# Side-chain swaps in a minibinder against a Bacillus ORF6C domain-containing protein

The target is an ORF6C domain-containing protein from Bacillus.

Target sequence: MNELKVFNKNGQLLVESREVAEMVDKRHADLLRSIENYIQVLENAKLRSQDFFIETNYTTEGNNKVYKNYLLTRKGCDMVANKLTGEKGVLFTAAYVTRFEEMENVLKQRNLQAPTNPFDQIQLLALGTTQLNERVEQLEQTVNERMTVDYSQQQAIRNALSRRVYKLWDDGTVNQVVHDSKKKLFAAAWKDVKAAFAVNSYCNIRQRDFNEAISYISAWRPRLV

Starting binder sequence: SETDEQQRAFRIIIGYLEGVGGYTVDDAIAAAELLLSQLRRLQRANREFSARFGGDPDAEASLRQEIASAERLIAILERRRAQ

Here is the predicted structure of the unmutated complex.
Amino acid sequence: MNELKVFNKNGQLLVESREVAEMVDKRHADLLRSIENYIQVLENAKLRSQDFFIETNYTTEGNNKVYKNYLLTRKGCDMVANKLTGEKGVLFTAAYVTRFEEMENVLKQRNLQAPTNPFDQIQLLALGTTQLNERVEQLEQTVNERMTVDYSQQQAIRNALSRRVYKLWDDGTVNQVVHDSKKKLFAAAWKDVKAAFAVNSYCNIRQRDFNEAISYISAWRPRLV
Amino acid sequence: SETDEQQRAFRIIIGYLEGVGGYTVDDAIAAAELLLSQLRRLQRANREFSARFGGDPDAEASLRQEIASAERLIAILERRRAQ
């Protein structure tokens, strides 16, 4: 059984209609007529026929004529296979399913080979930055000592900030000419928290600073100006 | 605690990468997937807070960066498993 040629064009996996016709033992012209009928049905139903079949062309050696051709997506192969009966349909289905899966795995492997240092990813995940130390001999110890706040700590920080802003707003102690909405008061509070702990977002506050962050927020007041 | 879970997850991933502690690539992938699921939960919680009240405007970008790093780490580990 000839191997079905699946190729990549601009990130899309495709099979040429001439390859399909040879595999299913049909004249290419007969397959083209079937595909064109499928396209018409899809378009009448207001479906995107380009998701299944992409019109293209080819030439042959020895003449100047341009001949119609189609590139089939996996959906296009599924549609053609569903209209085949008997052994040819089974073998075609096995071929394109197997070959598409192989090529999808090849594309995944190429994407996974991008030059990325895994220890840089660990530093970003654990510490919120890669700028603290470019060379860390005891990375596990550094992670354990400098990890950023976890889910429950982040929730506690958000809740503490919400409670503080609502208390200040409801007590009427905020200059509402300067802070004319609670949203502006929230923005001011977040700005001051990030500055106080020297972080790009509250998510990057260190776990060791969590209790201090809660205390800071609980006593926070907006700047007079 | 969730902190203990995160510390153990990092120990597993680092230990696998350094060849220490007998961890497999599957152990490291499972640990990285735990970290990713926690980050996605954080992202949802942060978005809900921001929609209801007023969130830290820089938090979404920070969480997206961390999620992308977790996804890259998983991709690196999956490539090593395939070898």

Nothing here is measured: all structures and effects on binding are computed predictions.

## Step 1: E2F and E78N

Swapping E2F and E78N together gives a far poorer predicted binder than the starting design. In the binder's first helix, E2 rests against target D150 and Y151, despite sharing the aspartate's charge, while E78 in the third helix has no stable partner. The variant cannot be placed reliably on the target, so neither swap can be singled out.

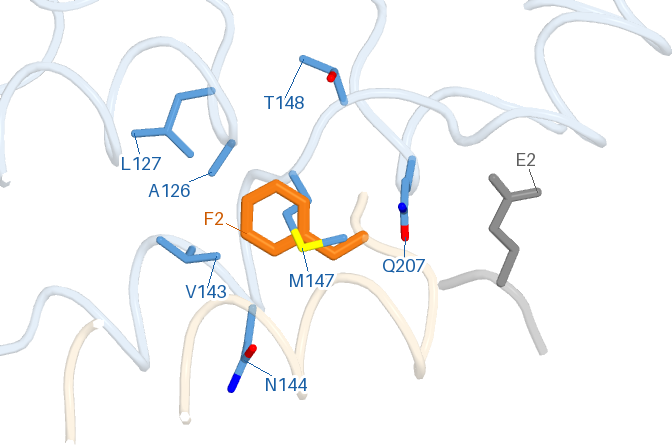
E2F laid onto the earlier pose near target M147, T148 and Q207, with the old side chain gray, the new one orange and target residues blue. Dashes in these pictures mark polar contacts in a single prediction; the text goes by what most predictions agree on, which may be fewer bonds.

## Step 2: R41H

R41H leaves predicted binding about unchanged, and the starting design remains the running best. Histidine lies against target Y151 from the second helix, as arginine does, so either seems able to cover this ring. Elsewhere, binder R11 gains a salt bridge to target E140, with no net benefit.

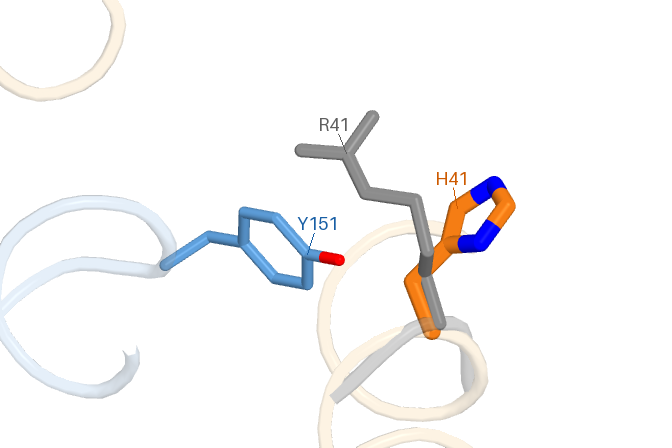
R41H beside target Y151.

## Step 3: E78F and R79Y

With E78F and R79Y, the design is a much poorer predicted binder. Neither original residue in the third helix holds a lasting contact with the target, and the variant's placement is uncertain. Contacts therefore do not explain the cost of trading these charges for aromatic rings.

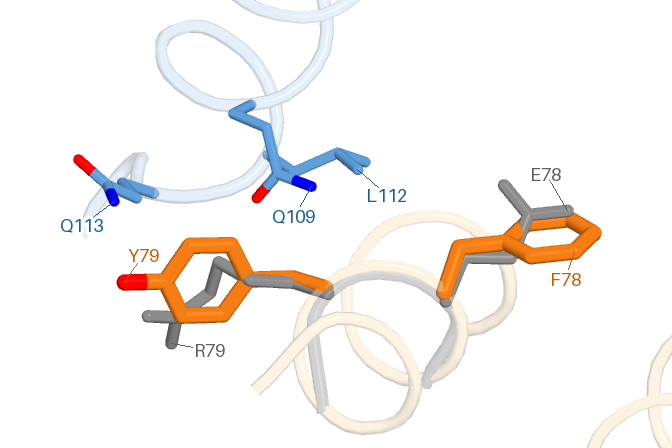
E78F and R79Y laid onto the earlier pose near target Q109, L112 and Q113.

## Step 4: R72Y

R72Y yields a comparable predicted binder and is not kept. From the third helix, R72 leans on target Q121 and hydrogen-bonds to it. Tyrosine stays against Q121 but also reaches target Q113, where it makes its hydrogen bond, so one polar contact may compensate for the other.

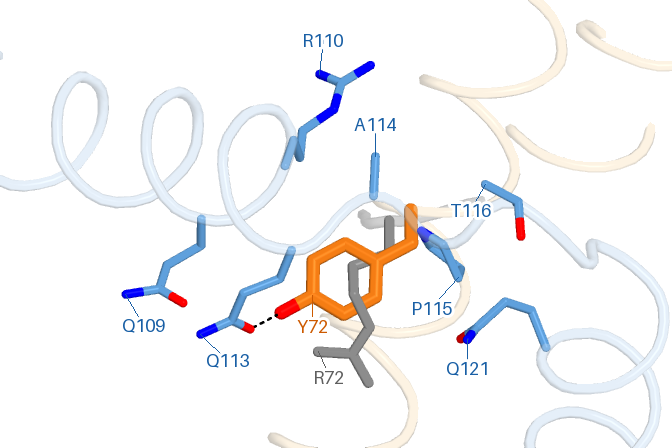
R72Y with target Q113, T116 and Q121.

## Step 5: R72N

A far poorer predicted binder results from R72N. Asparagine still touches target Q121 but makes no hydrogen bond to the target. Taken with the tyrosine result, this suggests that in this pose position 72 needs enough length to reach a polar partner.

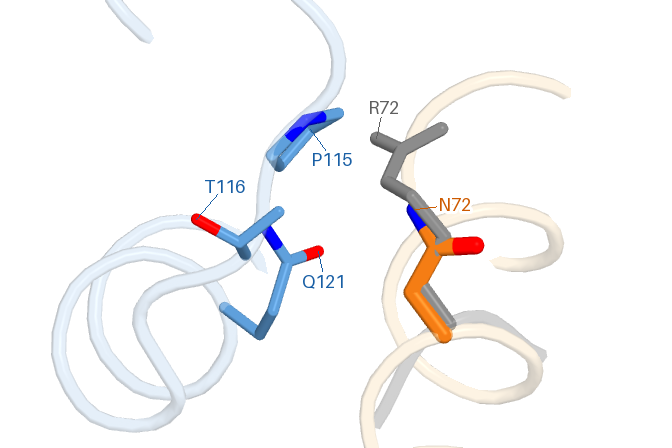
R72N with target P115, T116 and Q121.

## Step 6: D56N and Q65F

D56N with Q65F makes a much poorer predicted binder. In the binder loop before the third helix, D56 nestles among target W190, K194, S201 and Y202, forming a salt bridge with K194 and a hydrogen bond to the Y202 backbone. Binder Q65 touches target L124. Neutral asparagine cannot preserve the salt bridge, a plausible cause, but the swaps come together and the variant has no dependable pose.

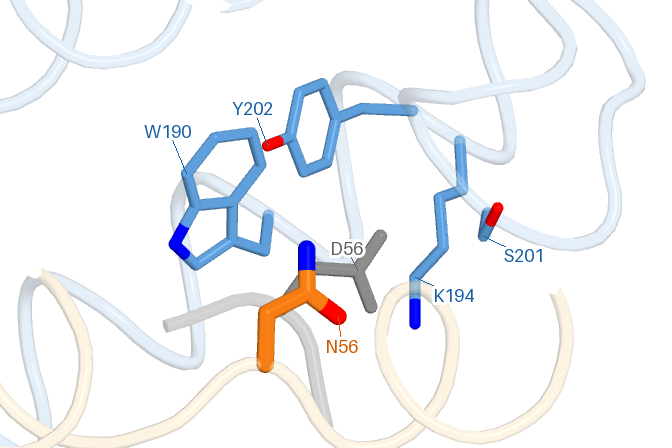
D56N laid onto the earlier pose among target W190, K194, S201 and Y202.

## Step 7: D4E and F53M

D4E with F53M makes a better predicted binder, which becomes the running best. Binder position 4 has no consistent target contact with either acid. In the loop, M53 keeps phenylalanine's packing against target Y166 and F186, although its backbone no longer hydrogen-bonds to target K183. Binder D58 also comes against target S201. Flexible methionine may fit the aromatic patch more easily, but its effect cannot be separated from that of D4E.

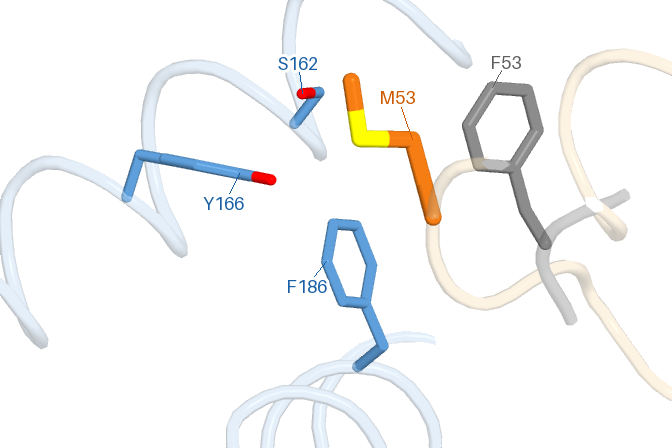
F53M with target S162, Y166 and F186.

## Step 8: L42Q

The swap L42Q produces a better predicted binder and is carried forward. Glutamine in the second helix retains leucine's contacts with target Y151 and Q154, and its amide adds a hydrogen bond to Q154, which probably suits this partly polar site. The pose also shifts: binder F10 leaves target L125 and A126 for P118 and F119, and binder L17 meets target L125. The gain may thus extend beyond the new bond.

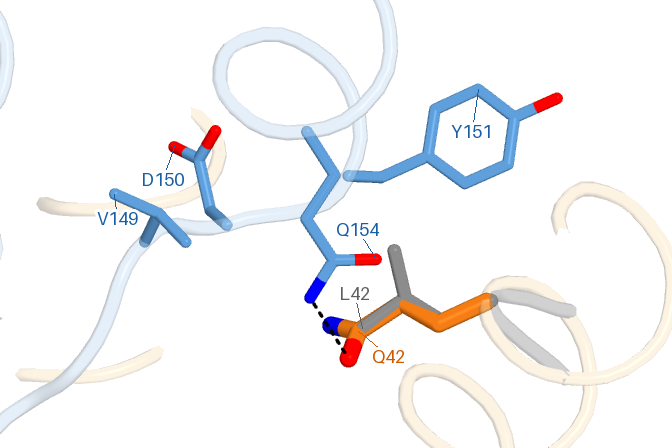
L42Q near target Y151 and Q154, with the old binder laid onto the new pose.

## Step 9: R11W and L35Y

Combining R11W and L35Y gives a poorer predicted binder than the running best. Tryptophan in the first helix touches target E140 but cannot reproduce arginine's salt bridge with it. Tyrosine in the second helix sits against target F119, as leucine does. Among other rearrangements, binder F10 loses target M147. The missing charge pair may matter, though neither swap is tested alone.

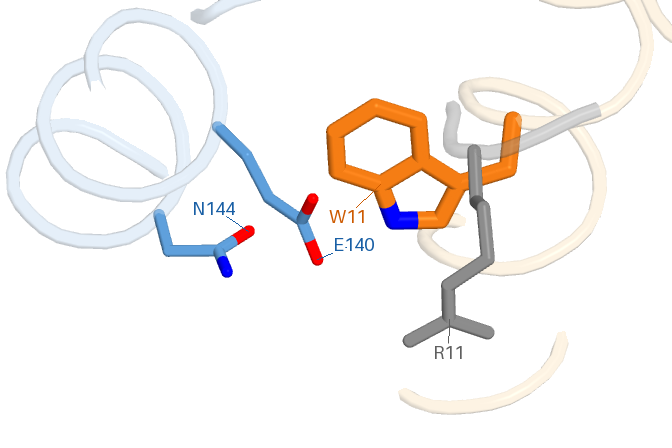
R11W beside target E140 and N144.

## Step 10: L17R and G54P

The design with L17R and G54P is a better predicted binder, and both swaps join the running best. In the first helix, L17 touches target L125 and A126, whereas arginine lies along target I122 and Q123 and hydrogen-bonds to their backbone. In the loop, proline preserves glycine's backbone hydrogen bond to target W190 and adds packing against target K183 and F186. It may also stiffen the loop. Either swap could account for the gain.

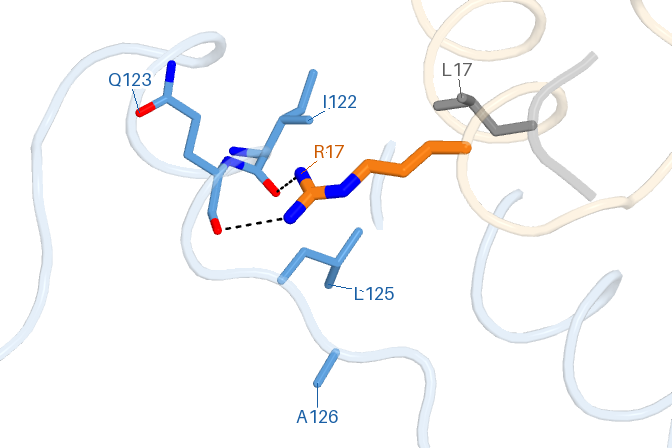
L17R with target I122, Q123, L125 and A126.

## Step 11: E18K

E18K is neither a better nor a poorer predicted binder and is left behind. From the first helix, E18 only grazes target L125 and R135, while lysine settles against target V136 and L139. Binder R17 meanwhile loses its hydrogen bonds to the target backbone, possibly cancelling the benefit.

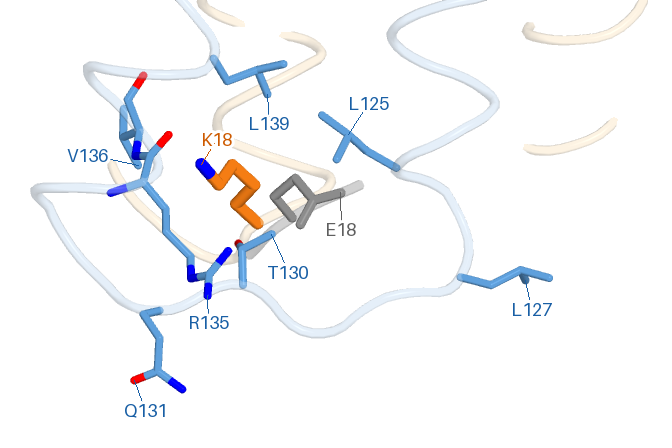
E18K near target L125, R135, V136 and L139.

## Step 12: E18L

Predicted binding stays about level with E18L, so glutamate remains. Leucine replaces a glancing contact with hydrophobic packing against target V136, but binder R17 again gives up its bonds to the backbone of target I122 and Q123. The same trade seems to occur without a charge.

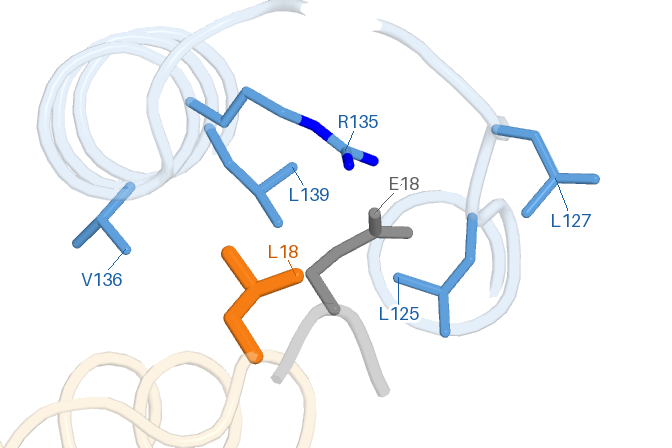
E18L near target L125, V136 and L139.

## Step 13: Q42L

The reversal Q42L gives a poorer predicted binder, so glutamine stays. Leucine still fits against target Y151 and Q154 but cannot hydrogen-bond to Q154. Binder R17 also loses its bond to target Q123, and binder S69 parts from target F119. Single swaps in both directions now favor the amide at position 42.

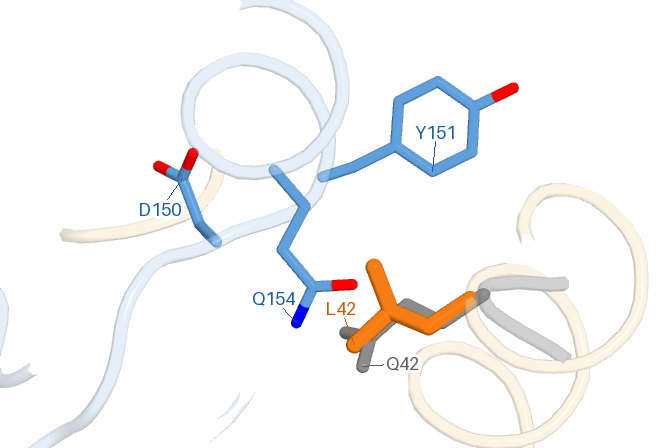
Q42L with target D150, Y151 and Q154.

## Step 14: F10Y and G55F

F10Y and G55F together make a far poorer predicted binder. Binder F10 occupies a hydrophobic patch formed by target P118, F119, I122, V143 and M147, and tyrosine loses the F119 contact. In the loop, G55 scarcely reaches target W190, while phenylalanine lies against target R158, W190 and Y202, and neighboring binder P54 loses its backbone hydrogen bond to W190. A hydroxyl in a nonpolar site, a loop strained by losing glycine, or both could outweigh the added packing.

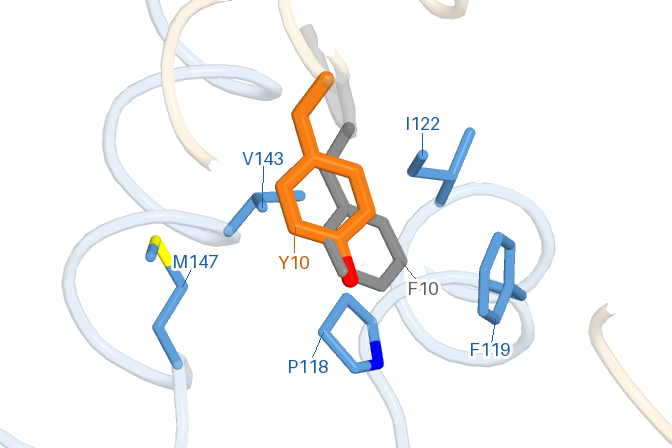
F10Y among target P118, F119, I122, V143 and M147.

## Step 15: D58S

D58S gives a similar predicted binder and is not adopted. Early in the third helix, aspartate forms a salt bridge with target K194. Serine instead hydrogen-bonds to K194 and the backbone of target N200, and touches target S201. A small polar side chain apparently can stand in for the charge here.

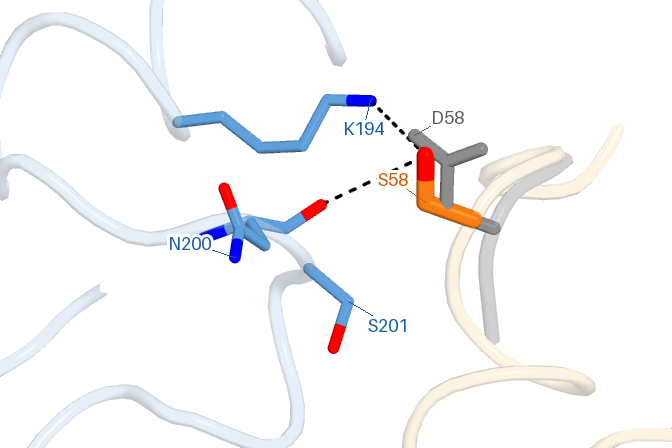
D58S with target K194, N200 and S201.

## Step 16: E18T and R72P

With E18T and R72P, predicted binding is much the same, and the running best stands. Threonine makes fuller contact than glutamate, against target L125 and V136, while binder R17 again loses its bonds to the target backbone. Binder R72 by now only brushes target D120, and proline only brushes target Q123. Position 72 seems to matter less in this pose, which may explain why even a residue that disfavors helices is tolerated.

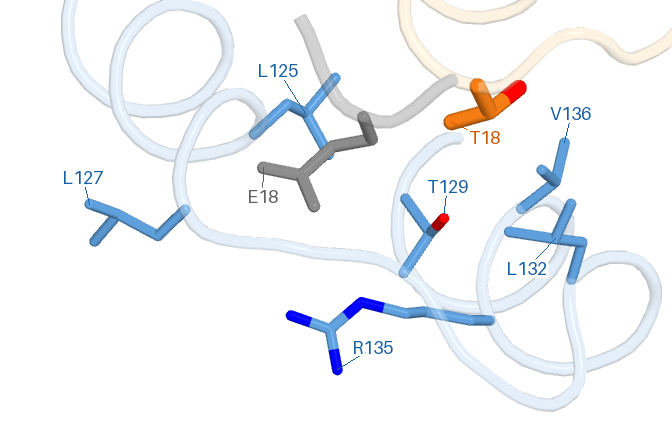
E18T near target L125, R135 and V136.

## Step 17: G15D and E18F

Pairing G15D with E18F yields an equivalent predicted binder, and neither is kept. Binder G15 has no regular partner, and aspartate there brings a like charge near target E140. Phenylalanine, unlike glutamate, covers target A126, V136 and L139. That packing may be offset by the repulsion and by the renewed loss of binder R17's hydrogen bonds.

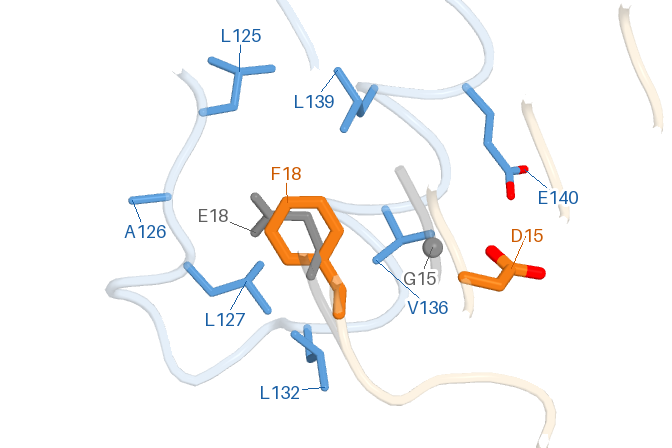
G15D and E18F near target A126, V136, L139 and E140.

## Step 18: F49L and M53L

F49L with M53L is a much poorer predicted binder. In the second helix, L49 meets target R158 as phenylalanine does, but in the loop L53 holds only target Y166, losing methionine's contact with F186. Binder T3 and S69 also lose packing against target Q207 and F119, respectively. Both phenylalanine and methionine at position 53 reach F186, so leucine may be too short, although F49L could share the blame.

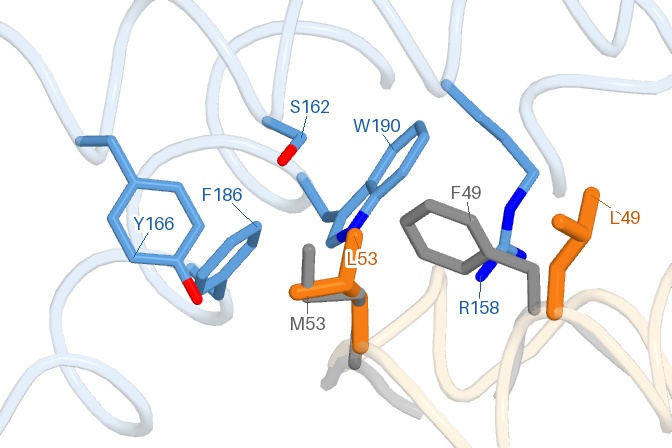
F49L and M53L with target R158, Y166 and F186.

## The design with D4E, L17R, L42Q, F53M and G54P

The overall best is the design from step 10, a far better predicted binder than the start, with a confidently modelled interface.

Final binder sequence: SETEEQQRAFRIIIGYREGVGGYTVDDAIAAAELLLSQLRRQQRANREFSARMPGDPDAEASLRQEIASAERLIAILERRRAQ

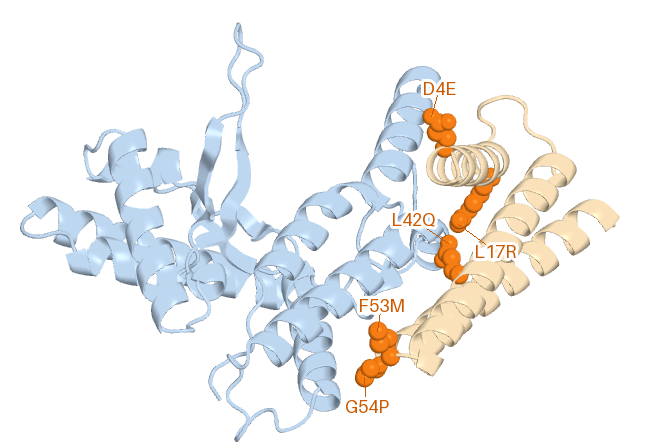
The final complex, with the target pale blue, the binder pale orange and the side chains that differ from the start as orange spheres.

## What this target wants from a binder

The predictions favor nonpolar side chains on the binder's first helix, with F10 in the patch around target F119, I122 and M147, and I14 beside it. On the second helix, the best-supported preference is glutamine at 42, which covers target Y151 and hydrogen-bonds to target Q154. The favored loop has a long hydrophobic residue at 53 spanning target Y166 and F186, followed by P54, G55 and an acidic D56 paired with target K194. Binder R17 is also favored, though its evidence, like that for F10 and the loop, comes from paired swaps.

Binder position 18 accepts varied chemistry without predicted gain, and 58 accepts serine. The predictions disfavor leucine at 42 and, in the starting pose, asparagine at 72. Paired swaps also argue against neutralizing D56, replacing R11 with tryptophan, enlarging F10 and G55, placing leucines at 49 and 53, or exchanging charged residues near the binder's ends for aromatic ones.